# Mutating a minibinder against ribosomal protein bS20

Our target was the bacterial small ribosomal subunit protein bS20.

Target sequence: MPNIKQQAKRAVTNAERGAINKAKRTELKSAVQAVKSAVEDNNHELATEKLNNAYKLLDASVTSNLNHKNKVDRTKSRLTKSVNAIK

Starting binder sequence: DKEELIRISHRIIRRIANRIRVDILFAAIDRDEDHEEDEKEGEEEQRRIDRIIRIIERITRILMKITTIIILHA

A model of the two together, with the target as the first chain:
Amino acid sequence: MPNIKQQAKRAVTNAERGAINKAKRTELKSAVQAVKSAVEDNNHELATEKLNNAYKLLDASVTSNLNHKNKVDRTKSRLTKSVNAIK
Amino acid sequence: DKEELIRISHRIIRRIANRIRVDILFAAIDRDEDHEEDEKEGEEEQRRIDRIIRIIERITRILMKITTIIILHA
Repeated sequence: MPNIKQQAKRAVTNAERGAINKAKRTELKSAVQAVKSAVEDNNHELATEKLNNAYKLLDASVTSNLNHKNKVDRTKSRLTKSVNAIK
Repeated sequence: DKEELIRISHRIIRRIANRIRVDILFAAIDRDEDHEEDEKEGEEEQRRIDRIIRIIERITRILMKITTIIILHA
């Protein structure tokens, strides 16, 4: 069976991974909020720029197993429709 | 100038309708964050949102027609 040192090392590594994932989720949430703010300002050029950044982070979230692909696809569609509504 | 008044009124109606759609779409993003683990619920919510958006588009077209009639007969 694994010794206590290996179990303690795994606990520390899991805590570090959890903090990294939380930071990534926060970064993604901020990117989505940036799209929302640009859309509320009726700034289509800025909204498109923020939309491109949000797309990058959403795609990365699937690769990192932070989000299910279907949720990412729904979010992308909703963001794109929102940006197109102010064009 | 009835044509100009019609154009201005239609633009205002479309802006209000677009704002409502944007609010619905961002509210759906927030709710989807709360229900990620249930994909069946997420798909049902997407169908409800699509239905609501189609209803808003229909109401918008009706309002634009009514506004045109009112302005032409004012």

Every structure and binding outcome here came from computational prediction rather than measurement.

## Design 1: I29T

We began with the starting binder as our baseline. Its I29, in the first helix, rested against target T75, R78 and L79. The binder bearing I29T was predicted to engage the target less tightly than the baseline did. Threonine only grazed target V32, T75 and R78, and binder F26 also lost target L79. The smaller, more polar side chain probably filled this site poorly.

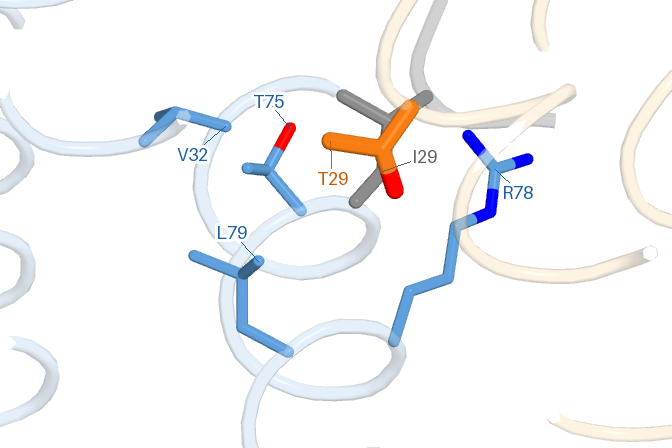
I29T with target V32, T75, R78 and L79, showing the old side chain in gray, the new in orange and target residues in blue. Only one of the repeated predictions is pictured each time, with dashes for its possible hydrogen bonds; the description keeps to bonds found in a majority of the models.

## Design 2: L25A, D32A and I49M

Binder L25 lay against target R78, K81 and S82, binder D32 formed salt bridges with target R74 and R78, and binder I49 brushed that same R78. Together, the mutations severely compromised predicted affinity. No reliable bound arrangement emerged. Lost packing and charge pairing seemed likely causes, though we could not separate their effects.

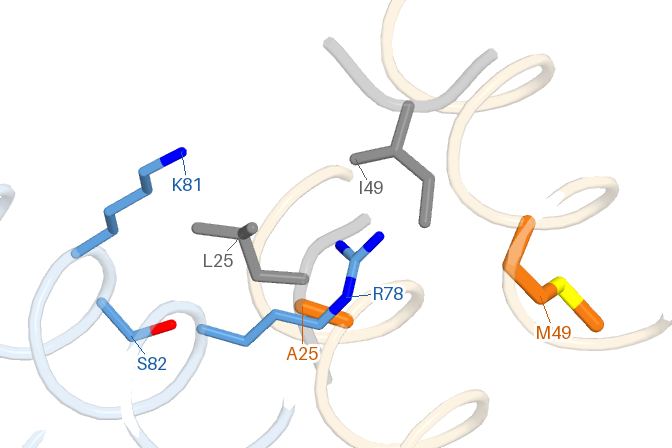
L25A and I49M with target R78, K81 and S82.

## Design 3: D32Y

Here binder D32, the partner of target R74 and R78, alone became tyrosine. The prediction for D32Y: a worse binder. Tyrosine leaned on target K71 and made a backbone hydrogen bond with it, but the arginine salt bridges disappeared. A neutral ring apparently could not replace the negative charge.

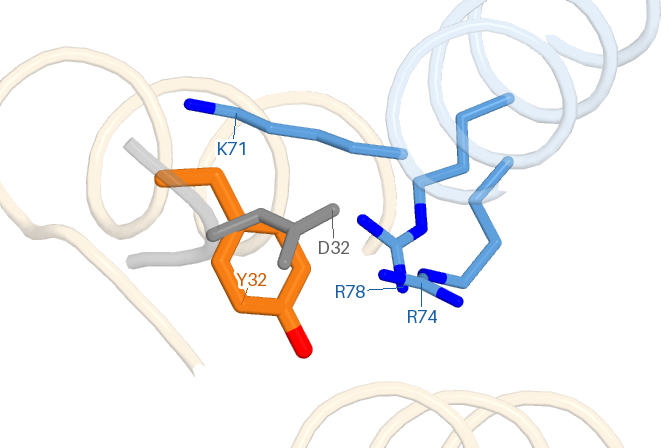
D32Y with target K71, R74 and R78.

## Design 4: E36V, E43T and I49L

Binder E36, E43 and I49 only skimmed target K71, R74 and R78, respectively. These mutations left the binder about as potent at binding as the baseline, by prediction. V36 and T43 held no lasting contact, while L49 settled against target R78. Both glutamates appeared dispensable.

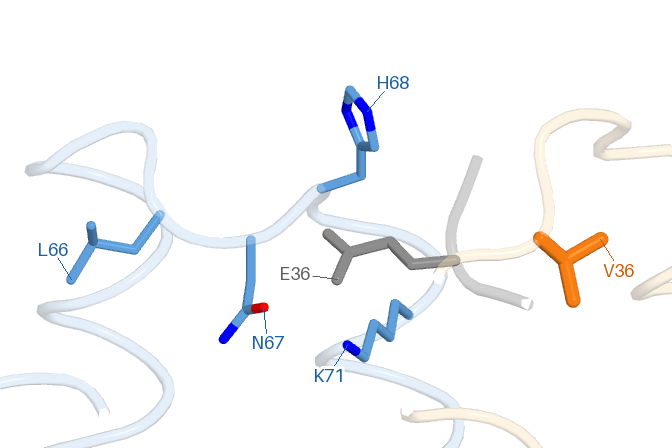
E36V with target L66, N67, H68 and K71.

## Design 5: E36Y

Next, the binder's loop residue E36, at the fringe of target K71, became tyrosine. The binder bearing E36Y was expected to engage the target about as tightly as the baseline did. Like valine, tyrosine found no steady partner, suggesting that this position contributed little.

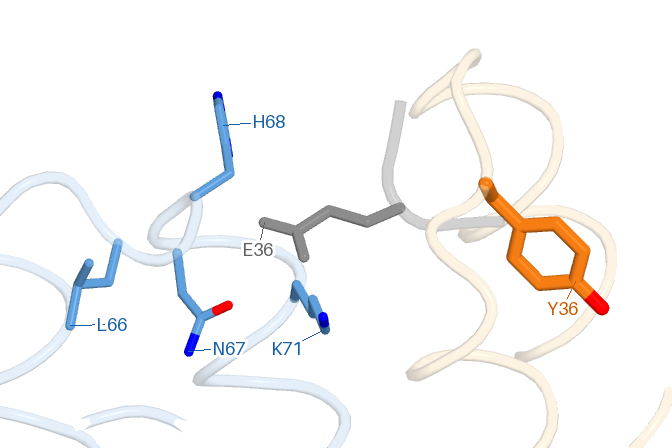
E36Y with target L66, N67, H68 and K71.

## Design 6: I49R

Binder I49, in the second helix, made only glancing contact with target R78. The I49R mutation sharply compromised predicted affinity, and the binder could not be placed with confidence. Leucine had been tolerated here, so the trouble may have been a positive charge beside the target's arginine.

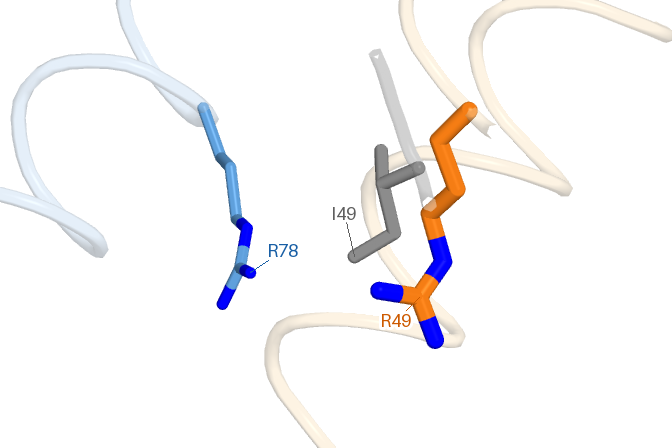
I49R with target R78.

## Design 7: V22S, A28E and Q46E

Binder V22 sat against target V39 and S82. Binder A28 and Q46 both hydrogen-bonded to target R78, the alanine through a backbone bond. The computed verdict on this trio: a far worse binder, with no dependable pose. Serine may have weakened nonpolar packing, or the glutamates may have crowded the arginine.

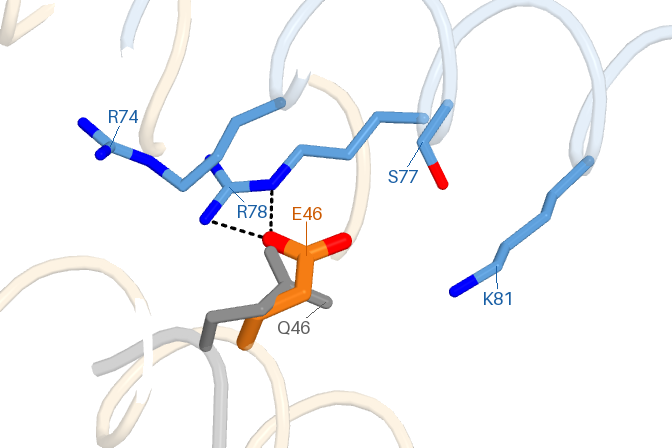
Q46E with target R74, S77, R78 and K81.

## Design 8: A28E, I29Y and E39I

Binder A28 and I29 both pressed against target R78, with the isoleucine also reaching target T75 and L79. Binder E39 touched target H68 and paired with target R74. The modelling suggested that these mutations rendered the binder far less potent at binding than the baseline. No convincing complex formed, perhaps because two bulkier neighbors could not fit against the target helix.

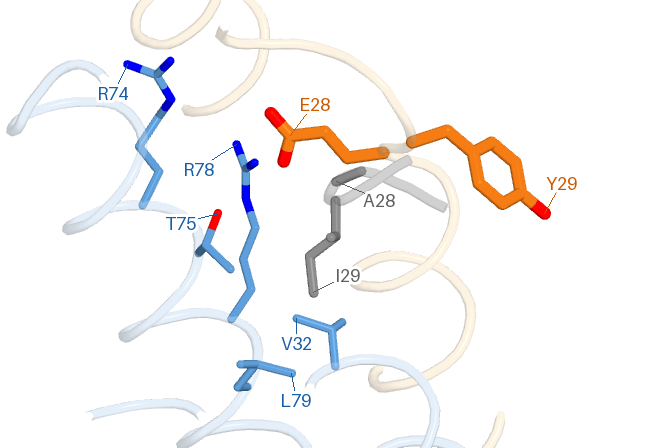
I29Y and A28E, laid onto the earlier design's pose, with target V32, R74, T75, R78 and L79.

## Design 9: E39T

What about changing only binder E39, with its contact to target H68 and salt bridge to target R74? The binder bearing E39T was predicted to engage the target about as tightly as the baseline did. Threonine kept neither contact, but binder D38 picked up target N70 and R74, possibly compensating.

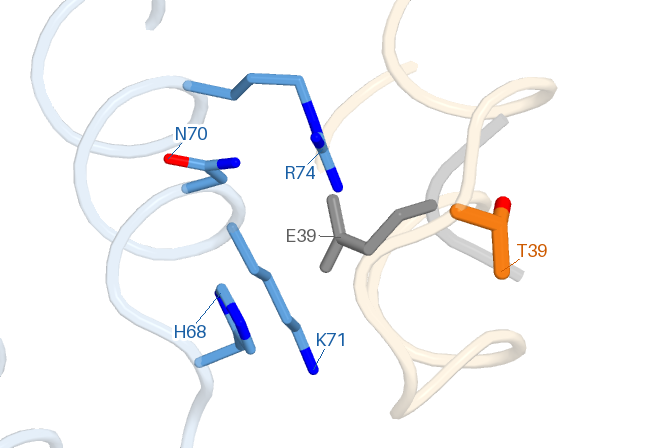
E39T with target H68, N70, K71 and R74.

## Design 10: E43D

Binder E43, in the second helix, scarcely reached target R74. The E43D mutation spared predicted affinity. Aspartate gained a salt bridge to that arginine, which may have added little because binder D32 and E39 already paired with it.

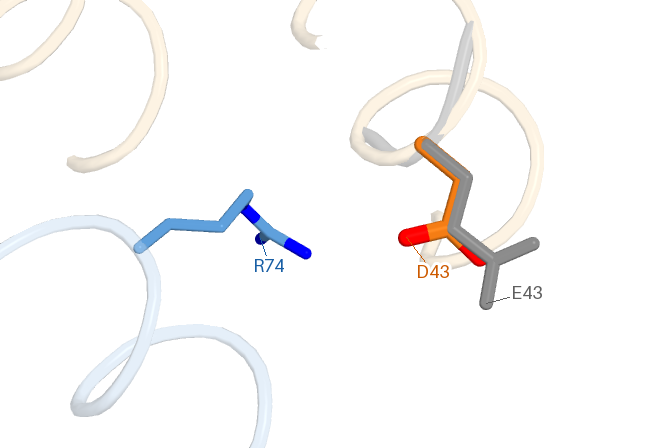
E43D with target R74.

## Design 11: V22T, A28P and Q46D

We returned to binder V22, against target V39 and S82, and binder A28 and Q46, both holding target R78. The prediction for this combination: a worse binder. T22 shifted to target K36, P28 still touched target R78, and D46 formed a salt bridge with it. However, binder N18 lost target A85, and binder D32 lost its bridge to target R74. Proline may have distorted the helix, though it was never tested alone.

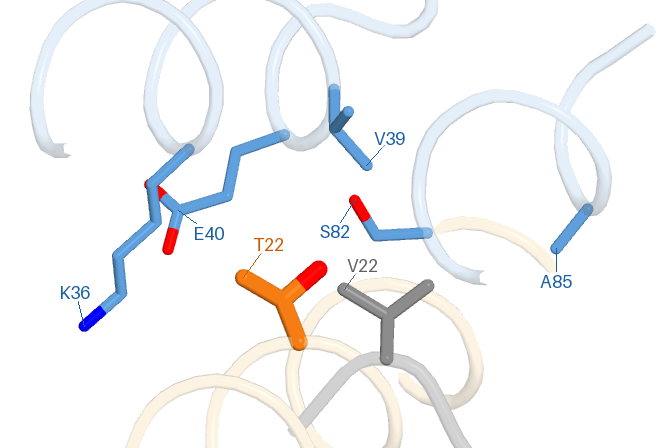
V22T with target K36, V39, E40, S82 and A85.

## Design 12: A28P, H35Q and Q46D

Binder A28 and Q46, the partners of target R78, now changed alongside binder H35, a loop residue without a stable contact. These mutations were predicted to render the binder far less potent at binding than the baseline. Its placement became uncertain. Disruption around the arginine was again plausible, but no contacts explained the steeper decline.

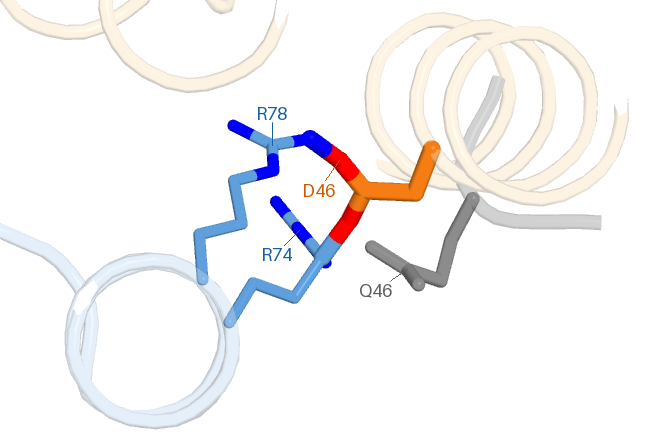
Q46D with target R74 and R78.

## Design 13: E39S

Binder E39, which met target H68 and R74, next became serine. The binder bearing E39S engaged the target, in the model, about as tightly as the baseline did. Serine made no persistent contact, and this time no replacement bridge appeared, so the original salt bridge was probably expendable.

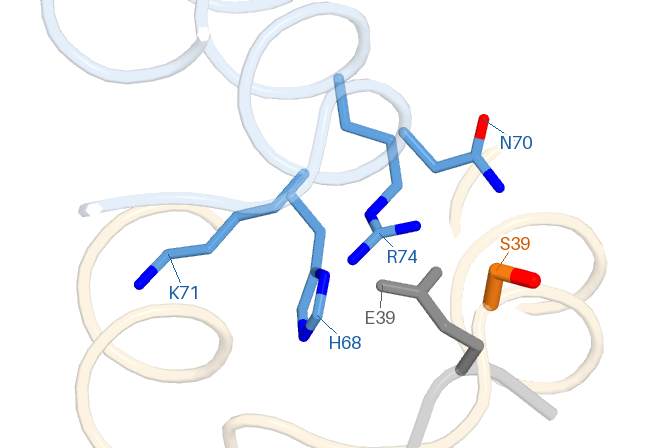
E39S with target H68, N70, K71 and R74.

## Design 14: N18M, I29E and G42E

Binder N18 hydrogen-bonded to the backbone of target A85, binder I29 nestled among target T75, R78 and L79, and binder G42 grazed target R74. The mutations greatly compromised computed affinity, leaving no trustworthy pose. Burying a charge at binder position 29 was one suspect, though the other changes could have contributed.

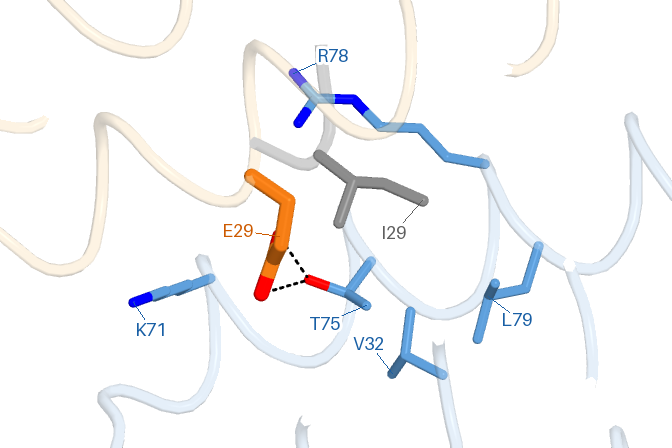
I29E with target V32, K71, T75, R78 and L79.

## Design 15: I29R

Then a single arginine replaced binder I29 against target T75, R78 and L79. The prediction for I29R: a far worse binder. No bound position was well supported. As with threonine, the site seemed to miss its hydrophobic side chain, and target R78 may also have repelled the new charge.

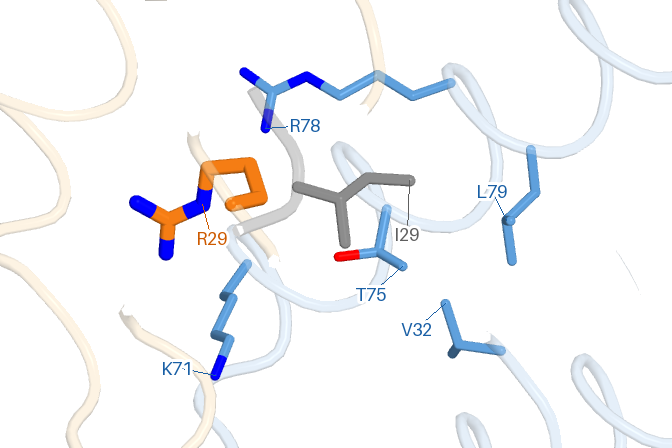
I29R, laid onto the earlier design's pose, with target V32, K71, T75, R78 and L79.

## Design 16: R21I

Binder R21, in the first helix, lightly touched target A85. R21I was predicted to render the binder more potent at binding than the baseline, and this design became our new baseline. Isoleucine had no steady target partner, so the contacts did not explain the gain. Removing a positive charge near a basic target may have helped.

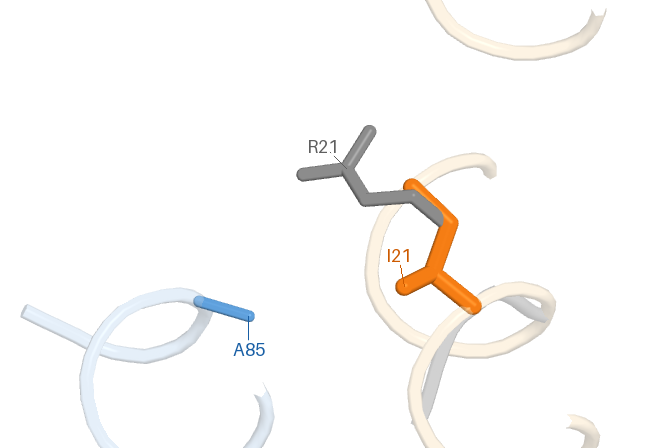
R21I with target A85.

## Design 17: E43D

With R21I in place, binder E43 skimmed target N70 and R74. The binder bearing E43D was expected to engage the target about as tightly as the baseline did. Aspartate again bridged to target R74, apparently redundantly, and was not carried forward.

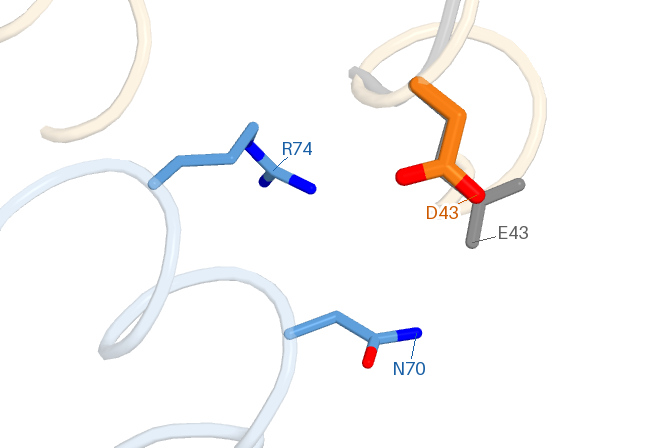
E43D with target N70 and R74.

## Design 18: E33L, D34Y and G42A

At the end of the first helix, binder E33 formed a salt bridge with target K71, while binder D34 had no regular partner. Binder G42 brushed target R74. Together, the mutations boosted predicted affinity, and all three joined the baseline.

L33 packed against target L28 and K71, Y34 lay against target K29, and A42 still only brushed target R74. Binder H35 gained a backbone hydrogen bond with target K71, although binder A28 lost its own with target R78. Extending nonpolar packing onto another target helix probably helped, since even lysine offers a long hydrocarbon stem. No single mutation could be given the credit.

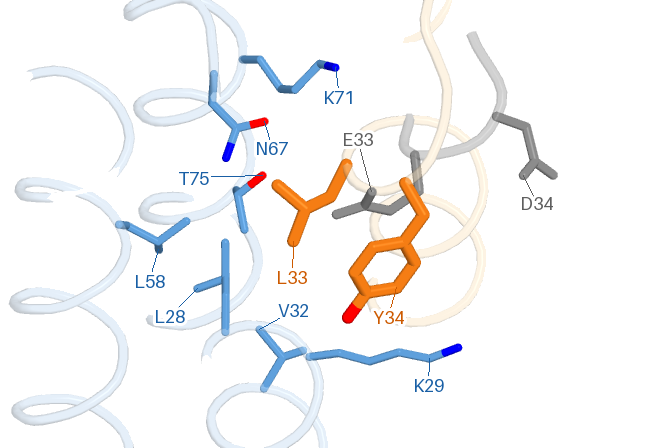
E33L and D34Y with target L28, K29, V32, L58, N67, K71 and T75.

## Design 19: A28H

In this baseline, binder A28 was tucked against target R78. The prediction for A28H: a worse binder. Histidine hydrogen-bonded to that arginine, and binder D50 and E57 gained salt bridges. But binder D32 lost its bridge to target R78, and binder I29 lost target T75. The larger ring seemingly disturbed contacts worth more than those it added.

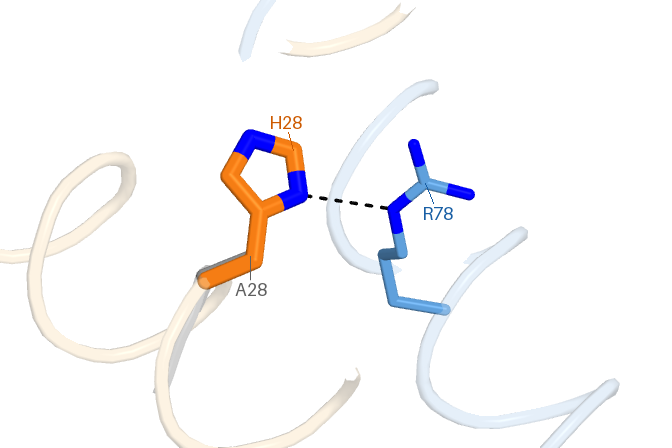
A28H with target R78.

## The design carrying R21I, E33L, D34Y and G42A

Design 18 was the best overall, with a confidently modelled interface and far better predicted binding than the starting binder.

Final sequence: DKEELIRISHRIIRRIANRIIVDILFAAIDRDLYHEEDEKEAEEEQRRIDRIIRIIERITRILMKITTIIILHA

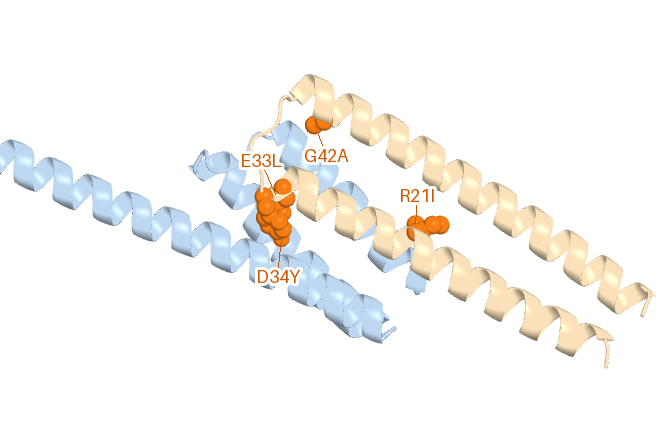
The final complex, with the target in pale blue, the binder in pale orange and side chains differing from the start as orange spheres.

So what did this target want? The predictions favored a hydrophobic face on the binder's first helix, where V22, L25, F26 and I29 covered a surface including target V35, V39, L79 and S82. Isoleucine outperformed every replacement tried at binder position 29. Around target R78, they favored a small binder residue at 28 and a negative charge at 32. Binder N18 and Q46 supplied hydrogen bonds, though neither was tested alone.

The predictions also favored isoleucine over arginine at binder position 21, and L33, Y34 and A42 as a group. Binder positions 36, 39 and 43 tolerated change, and an extra salt bridge to target R74 brought no evident gain. The changes they argued against in the binder were polar or charged residues at 29, a lost charge at 32, arginine at 49, and bulk or probably proline at 28.